# Designing a minibinder for an arginine-bearing site on a DUF4258 protein

An arginine projects from a helix of the target, a DUF4258 domain-containing protein from a Candidatus Woesearchaeota archaeon. The site around it includes several lysines and a set of hydrophobic side chains on β-strands.

Target sequence: MNEIHFEVTSKLDKRVYVTKSRWELIIKTKHLEMEGKEKEVKGTLTNPDEIRQSVSDDSVYLYYKNYGRLLVSVVVKHKNGDGFIITAYYTDRIKEGKQFYKAK

The starting minibinder, 84 residues long: NLFAELENILADLIEFRLENGADSPASRRYSERAAREIYEVLRAVFREGGPEGLQKAVDNAIDFFPELAAQFQAMRERVIAELQ

Here is the predicted structure of the unmutated complex.
């Protein structure tokens, strides 16, 4: 189907992946700051500080990890058990959604 | 590649609905445009890979958006009827 740029097993024990095509779109048009930030995205998925469930789509989860001044947010659609990375970006706050997991 | 194009349209639709609320007028308008784009990709998929290619693409769309399964199946039937 599509080439995988990377995949990890997330904190929710689910395979989460991003395709090369989607990653290119993210880093070239949506969130240019994410170019070269694969390690931080992977770290956010494997060891997040908080995961929130979207109120508008209960299969969408937002993984957050603090990296000093900013957080990384990774938005994942958990389809059929596996997770597709919709987008990723730096943010200064955790936005909306229902808390699903929080590190102590 | 057409499957990658389809997946990006679906991912952008999910992202837009998250940002704007699934039931908002903006999300409804975006969904209508996305549906037209999806239909055109499915027509191209059918021309390249026939009924088997089309079914595979529709199955992937349903996996992304199971709540729209009936709409995707209707698109499949419409493509076949139009292009057969």
């Amino acid at each position: 189907m599509n080439e995988i740029h990377f995949e990890v097993t997330s904190k929710l024990d689910k395979r989460v992946y991003v395709t090369k095509s989607r990653w290119e779109l993210i880093i070239k048009t949506k969130h240019l700051e994410m170019e070269g930030k694969e390690k931080e995205v992977k770290g956010t998925l494997t060891n997040p500080d908080e995961i929130r469930q979207s109120v508008s789509d209960d299969s969408v989860y937002l993984y957050y990890k603090n990296y000093g001044r900013l957080l990384v947010s990774v938005v994942v659609k958990h389809k059929n058990g596996d997770g597709f990375i919709i987008t990723a970006y730096y943010t200064d706050r955790i936005k909306e959604g229902k808390q699903f997991y929080k590190a102590k | 590649n057409l499957f990658a194009e389809l997946e990006n349209i679906l991912a952008d639709l999910i992202e837009f609905r998250l940002e704007n609320g699934a039931d908002s007028p903006a999300s409804r308008r975006y969904s209508e445009r996305a549906a037209r784009e999806i239909y055109e990709v499915l027509r191209a998929v059918f021309r390249e890979g026939g009924p088997e290619g089309l079914q595979k693409a529709v199955d992937n769309a349903i996996d992304f958006f199971p709540e729209l399964a009936a709409q995707f199946q209707a698109m499949r039937e419409r493509v076949i009827a139009e292009l057969q």

In the starting model, that arginine, target Arg22, joined target Lys30 in salt bridges to Asp12 and Glu15 on binder helix 1. Binder Ile14 and Leu18 rested against the target's strands, as did Asp63 and Phe64 from helix 3. All structures and binding effects here were computed, not measured in a laboratory.

Each trial modified the working design, meaning the best so far, and substitutions were carried forward only if they improved on it.

## Trial 1: Glutamate in place of Asn8

Once glutamate was introduced in place of Asn8, the design became a far weaker binder in the prediction. On helix 1, the asparagine had hydrogen-bonded to target Ser21 and leaned against target Leu25. Glutamate kept the hydrogen bond and added a salt bridge to target Arg22, but left the leucine. The new charge pair apparently did not repay the lost packing or the cost of stripping water from a carboxylate.

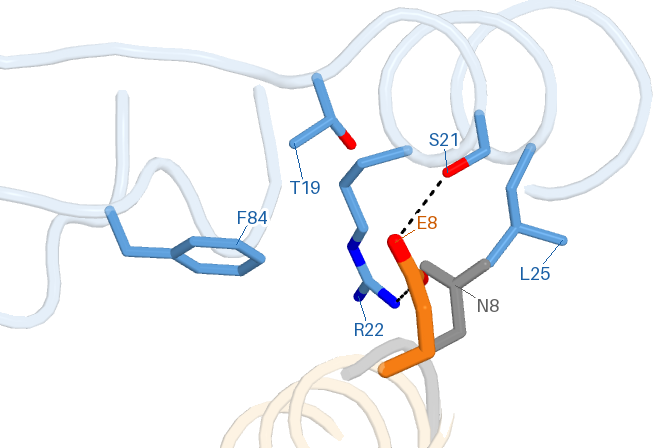
Glutamate (orange) in place of binder Asn8 (gray), with target Ser21, Arg22 and Leu25 among the residues in blue. Dashes in these pictures mark polar contacts in a single prediction; the text follows the consensus of the predictions, so the two can differ.

## Trial 2: Methionine in place of Phe65

With methionine engineered in place of Phe65, the target was predicted to find the binder a tighter partner. Neither side chain at this loop position made lasting contact with the target. Elsewhere, binder Asn8 settled against target Arg22, and binder Ala11 against target Phe84. The benefit was presumably indirect, perhaps through the binder's own packing. Met65 entered the working design.

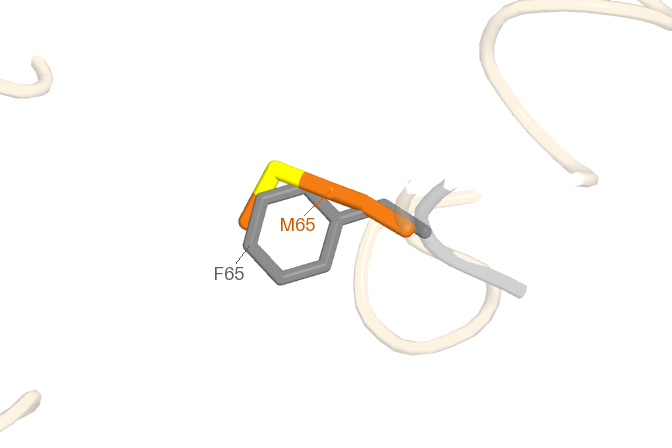
Methionine in place of binder Phe65, with no target residue near enough to draw.

## Trial 3: Isoleucine in place of Glu15, tryptophan in place of Phe64

The computed binding call for isoleucine in place of Glu15 and tryptophan in place of Phe64 was a large loss. Isoleucine stayed against target Ile86 and Thr87 and reached Val75, but surrendered the salt bridges to target Arg22 and Lys30. Tryptophan kept the backbone hydrogen bond to target Lys77 and contact with Phe84, while its packing moved from target Lys79 to Lys77. Binder Leu18 also left target Val60, and the contacts gained in trial 2 disappeared. Either substitution could have been responsible.

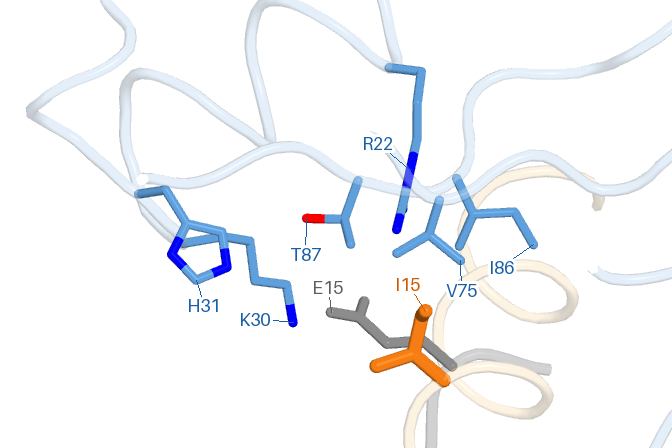
Isoleucine in place of binder Glu15, near target Arg22, Lys30, Val75, Ile86 and Thr87.

## Trial 4: Leucine in place of Phe64

The variant with leucine in place of Phe64 was predicted to bind about as tightly as the working design. Leucine still nestled against target Lys79 and Phe84, although the backbone hydrogen bond to target Lys77 was gone. Binder Glu67 gained a salt bridge to that lysine, and binder Glu7 a hydrogen bond to target Thr19, which may have compensated. An aromatic ring seemed dispensable, but with nothing gained, Phe64 stayed.

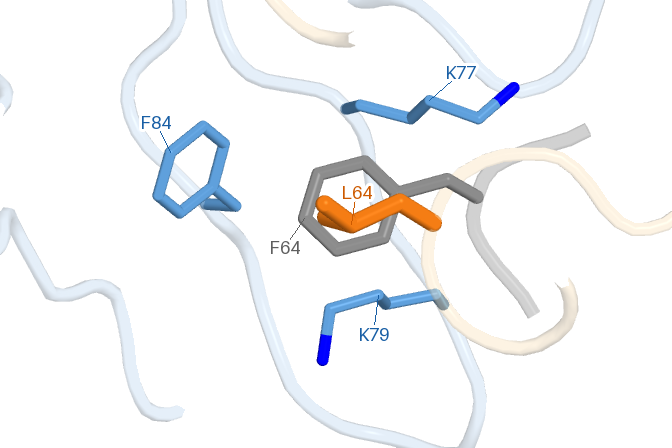
Leucine in place of binder Phe64, beside target Lys77, Lys79 and Phe84.

## Trial 5: Aspartate in place of Glu15, isoleucine in place of Asn60

Taken as a whole, the variant with aspartate in place of Glu15 and isoleucine in place of Asn60 was expected to bind more tightly than the working design. The shorter acid remained against target Ile86 and Thr87 but gave up its salt bridges to Arg22 and Lys30. Binder Glu19 gained one to target Lys95, while binder Ala11 left target Phe84. On helix 3, Asn60 had grazed target Lys79, whereas isoleucine made no persistent contact. The credit could not be divided, and both substitutions joined Met65 in the working design.

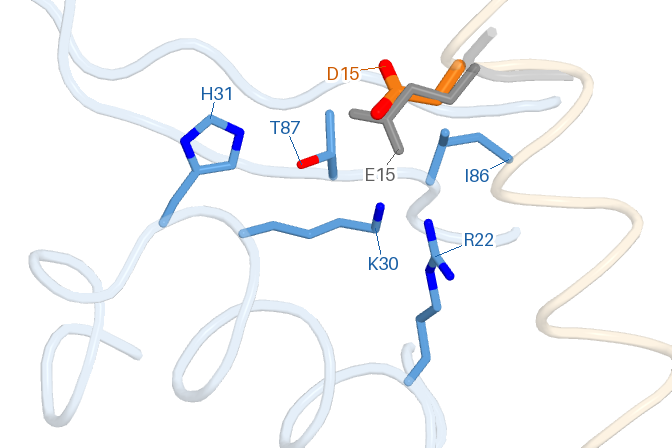
Aspartate in place of binder Glu15, with target Arg22, Lys30, Ile86 and Thr87.

## Trial 6: Glutamate in place of Ala11, phenylalanine in place of Ile14

Once glutamate stood in place of Ala11 and phenylalanine in place of Ile14, predicted binding weakened. Alanine had simply touched target Arg22, while glutamate formed salt bridges with it and target Lys30. Phenylalanine kept isoleucine's contacts with target Lys77 and Ile86 and added Val60 and Val75. However, the binder shifted, and its hydrogen bonds to target Asn2 broke, as did the one from binder Asn8 to target Ser21. The added bulk may have pushed helix 1 out of a better position.

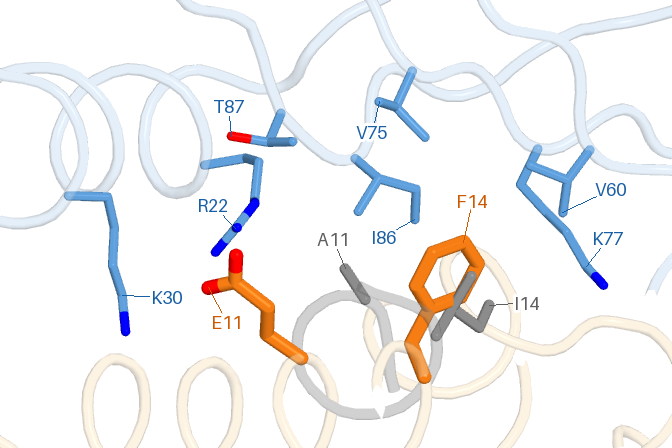
Glutamate and phenylalanine in place of binder Ala11 and Ile14, with target Arg22, Lys30, Val60, Val75, Lys77 and Ile86.

## Trial 7: Histidine in place of Ala4, asparagine in place of Asp63

With histidine in place of Ala4 and asparagine in place of Asp63, the target was predicted to find the binder a far looser partner. Early in helix 1, alanine had only brushed target Asn2 and Ser21. Histidine hydrogen-bonded to that asparagine, while binder Asn1 lost its own bond to it. Binder Asn63 still touched target Lys79 but could not form aspartate's salt bridge. Losing that charge pair was a plausible cause, though it was not tested alone.

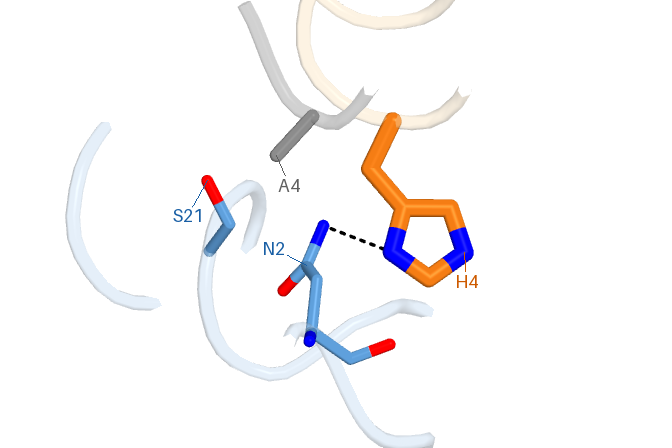
Histidine in place of binder Ala4, near target Asn2 and Ser21.

## Trial 8: Aspartate in place of Ala11, tyrosine in place of Asp12

The predicted call for aspartate in place of Ala11 and tyrosine in place of Asp12 was a large loss of binding. Previously, Ala11 had rested against target Arg22, and binder Asp12 had paired with target Arg22 and Lys30. The variant could not be placed reliably on the target, so its contacts were unknown. Moving the acid one position earlier apparently did not replace the original arrangement.

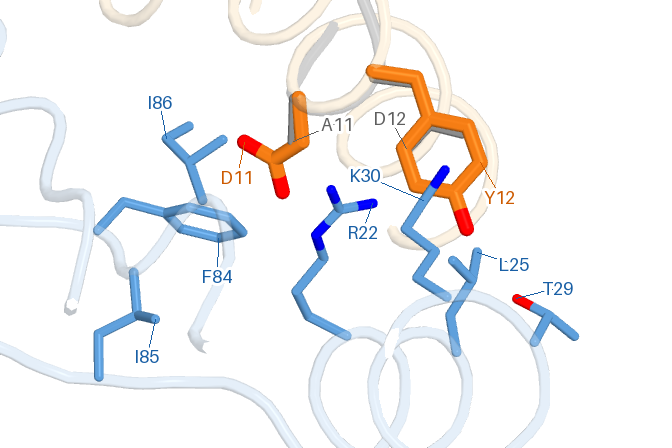
Aspartate and tyrosine in place of binder Ala11 and Asp12, laid onto the earlier design's pose near target Arg22, Leu25, Lys30 and Phe84.

## Trial 9: Serine in place of Glu7, leucine in place of Ile14

The modelled complex with serine in place of Glu7 and leucine in place of Ile14 held together far less tightly than that of the working design. On helix 1, glutamate had hydrogen-bonded to target Asn2, which serine scarcely reached. Leucine touched target Lys77 and Ile86, just as isoleucine had. The working design's hydrogen bonds from binder Asn1 to target Asn2 and from binder Asn8 to target Arg22 also vanished. A weakened polar network may explain the loss, but leucine's different shape could have contributed.

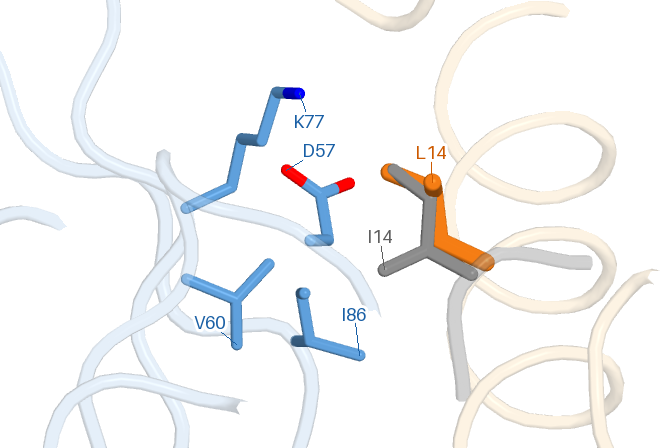
Leucine in place of binder Ile14, among target Asp57, Val60, Lys77 and Ile86.

## Trial 10: Tyrosine in place of Asp12

Taken alone, tyrosine in place of Asp12 was expected to make binding far weaker. The salt bridges to target Arg22 and Lys30 gave way to a glancing contact with the arginine, which also lost its hydrogen bond to binder Asn8. Binder Asp15 picked up target Lys30 without rescuing the design. Tyrosine was therefore damaging even without its partner from trial 8.

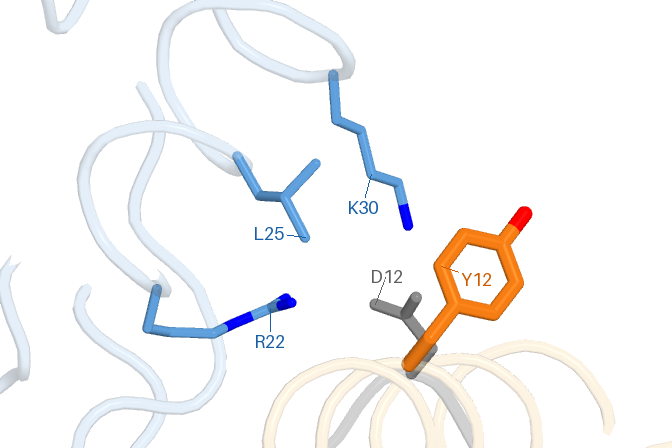
Tyrosine in place of binder Asp12, with target Arg22, Leu25 and Lys30.

## Trial 11: Aspartate in place of Asn8

Once aspartate was put in place of Asn8, the design became a much weaker binder in the model. Aspartate preserved the hydrogen bond to target Ser21 and contact with Leu25, and exchanged asparagine's hydrogen bond and packing with target Arg22 for a salt bridge. Those contacts hardly explained so large a loss. Together with trial 1, the result suggested that this position preferred a neutral amide to an acid.

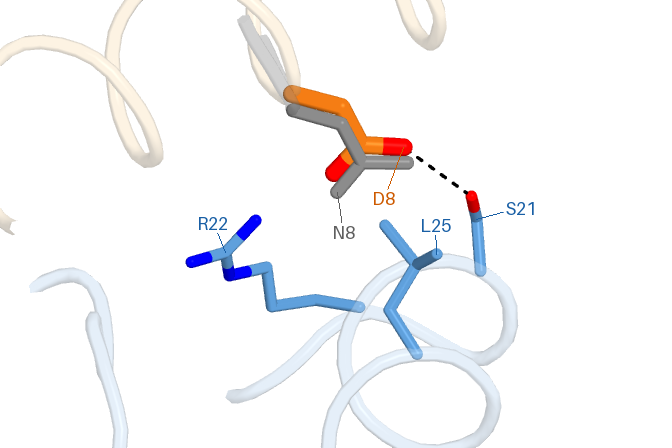
Aspartate in place of binder Asn8, beside target Ser21, Arg22 and Leu25.

## Trial 12: Lysine in place of Asp12

With lysine engineered in place of Asp12, the binder was computed to be a far looser partner. The salt bridges from this position to target Arg22 and Lys30 disappeared, and lysine only skimmed the arginine. Binder Asp15 and Glu19 paired with target Lys30 instead, the glutamate abandoning target Lys95. As with tyrosine, removing the acid was the likely problem, possibly compounded by charge repulsion.

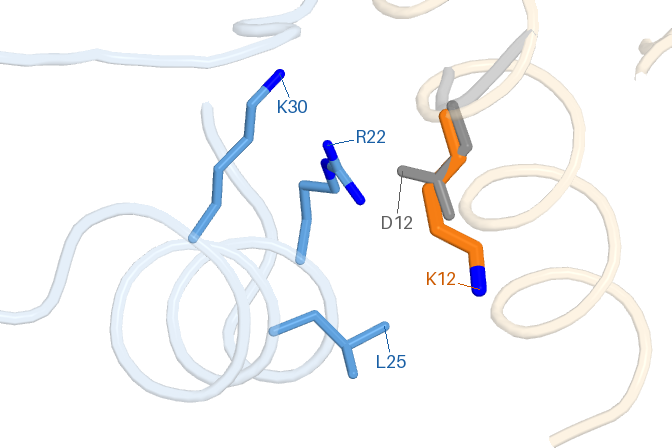
Lysine in place of binder Asp12, near target Arg22, Leu25 and Lys30.

## Trial 13: Lysine in place of Asn8, phenylalanine in place of Leu18

The binding prediction for lysine in place of Asn8 and phenylalanine in place of Leu18 was a large loss. Lysine maintained none of asparagine's contacts with target Ser21, Arg22 and Leu25. Phenylalanine extended beyond leucine's partner, target Val60, to target Leu62, Val75 and Lys95. The binder moved, breaking the salt bridges from its Asp12 to target Lys30 and its Glu19 to target Lys95. Either the positive charge or the larger ring could have unseated it.

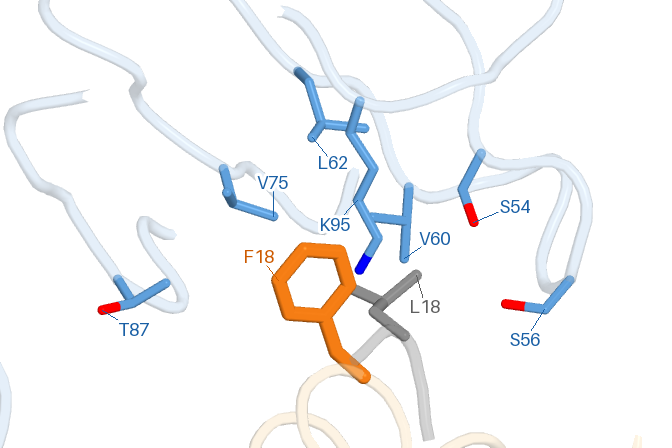
Phenylalanine in place of binder Leu18, with target Val60, Leu62, Val75 and Lys95.

## Trial 14: Glutamate in place of Asp12

The variant with glutamate in place of Asp12 was predicted to bind less tightly than the working design. Glutamate retained the salt bridges to target Arg22 and Lys30 and also pressed against those residues, while binder Asp15 gained a bridge to the lysine. The loss was milder than with tyrosine or lysine, suggesting that charge mattered most and that aspartate's shorter reach fitted better.

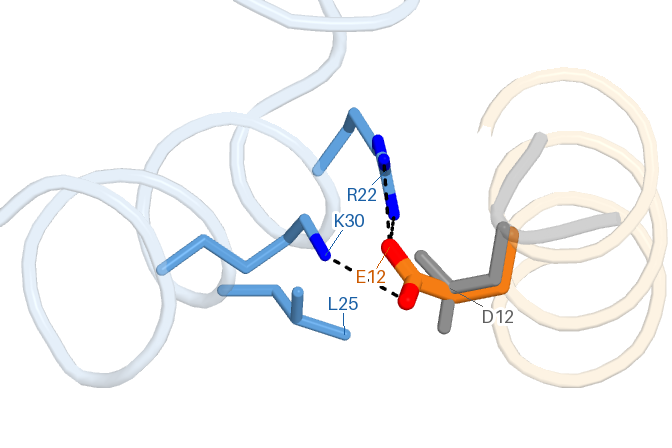
Glutamate in place of binder Asp12, alongside target Arg22, Leu25 and Lys30.

## Trial 15: Leucine in place of Gly53, aspartate in place of Ile60

Taken together, leucine in place of Gly53 and aspartate in place of Ile60 were expected to weaken binding. Neither original residue on helix 3 had a stable target contact, nor did leucine, and aspartate only grazed target Lys79. Binder Asn1 lost its hydrogen bond to target Asn2. The contacts explained little, though aspartate's poor helix-forming tendency may have played a part.

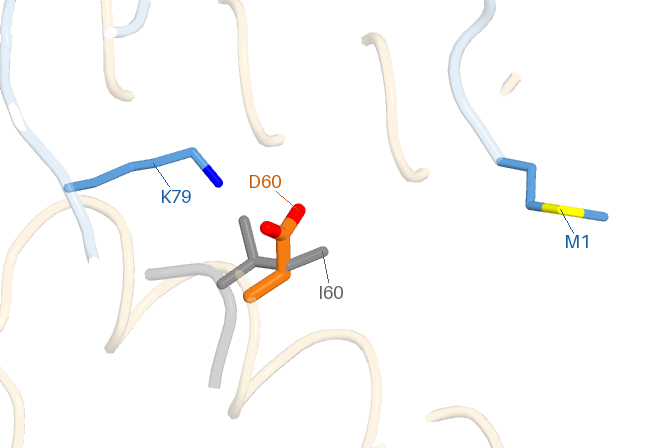
Aspartate in place of binder Ile60, with target Met1 and Lys79.

## Trial 16: Isoleucine in place of Ala4, tyrosine in place of Phe64

Once isoleucine was introduced in place of Ala4 and tyrosine in place of Phe64, modelled binding became far weaker. Isoleucine made fuller contact with target Asn2 than alanine had, and tyrosine reproduced phenylalanine's interactions with target Lys77, Lys79 and Phe84. Binder Asn1 and Asn8 lost their hydrogen bonds to target Asn2 and Arg22, respectively. Crowding near the binder's N-terminus and a poorly accommodated hydroxyl were both possible causes.

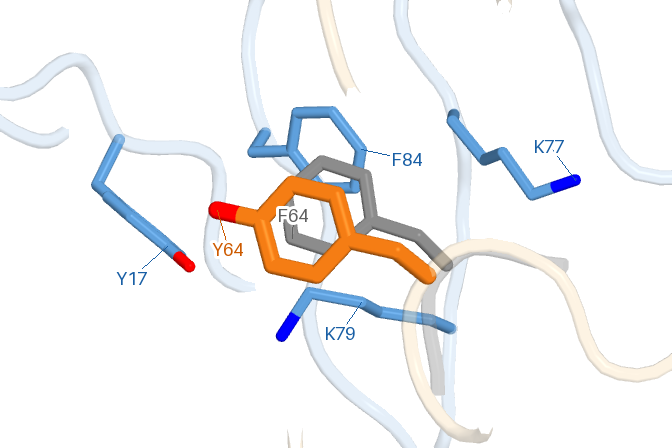
Tyrosine in place of binder Phe64, among target Tyr17, Lys77, Lys79 and Phe84.

## Trial 17: Glutamine in place of Ala11

With glutamine in place of Ala11, the target was predicted to find the binder a much looser partner. Glutamine kept alanine's contact with target Arg22, reached target Phe84 and hydrogen-bonded to the backbone of target Ile85. Yet binder Asn1 and Asn8 lost the same hydrogen bonds as in trial 16, and binder Phe64 left target Lys79. The longer side chain probably disturbed the surrounding fit, consistent with trials 6 and 8.

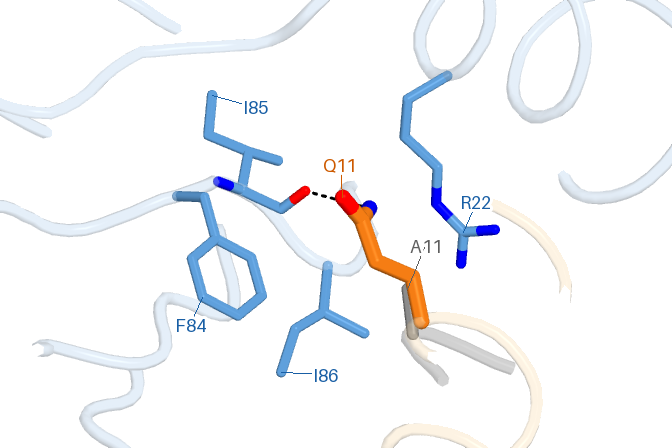
Glutamine in place of binder Ala11, near target Arg22, Phe84, Ile85 and Ile86.

## What this target wants from a binder

The best design came from trial 5, with aspartate in place of Glu15, isoleucine in place of Asn60 and methionine in place of Phe65. It was predicted to bind far better than the start, with a confidently modelled interface.

Final sequence: NLFAELENILADLIDFRLENGADSPASRRYSERAAREIYEVLRAVFREGGPEGLQKAVDIAIDFMPELAAQFQAMRERVIAELQ

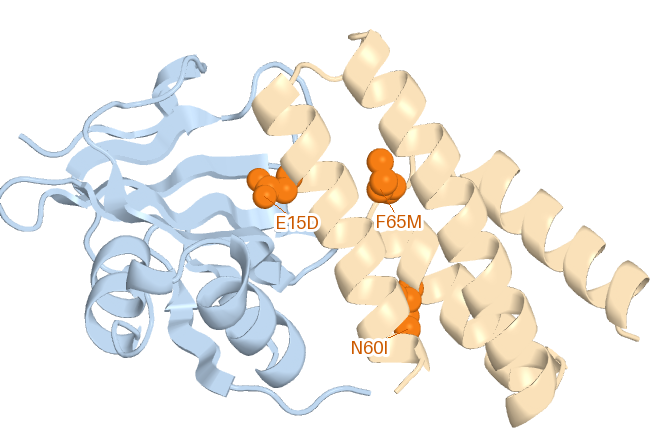
The whole final complex, with the target pale blue, the binder pale orange and the side chains that differ from the start as orange spheres.

Around target Arg22, the predictions favored a neutral asparagine at binder position 8, a small alanine at 11 and a short acid at 12 that also paired with target Lys30. Against the target's strands, the favored design kept binder Ile14 and Leu18, and position 64 accepted phenylalanine or leucine about equally. Binder Glu7, Glu19 and Asp63 supplied polar links to target Asn2, Lys95 and Lys79, respectively, although their individual worth was not isolated. Binder Met65 helped without steady target contact, and Asp15 and Ile60 helped as a pair.

The predictions disfavored an acid at binder position 8, a larger side chain at 11 and every replacement tried for Asp12, especially those removing its negative charge. Extra bulk at binder positions 4, 14, 18 and 64 also fared poorly, though it was tested only in paired substitutions. Overall, they favored preserving the fit of helix 1 around target Arg22 over adding new contacts there.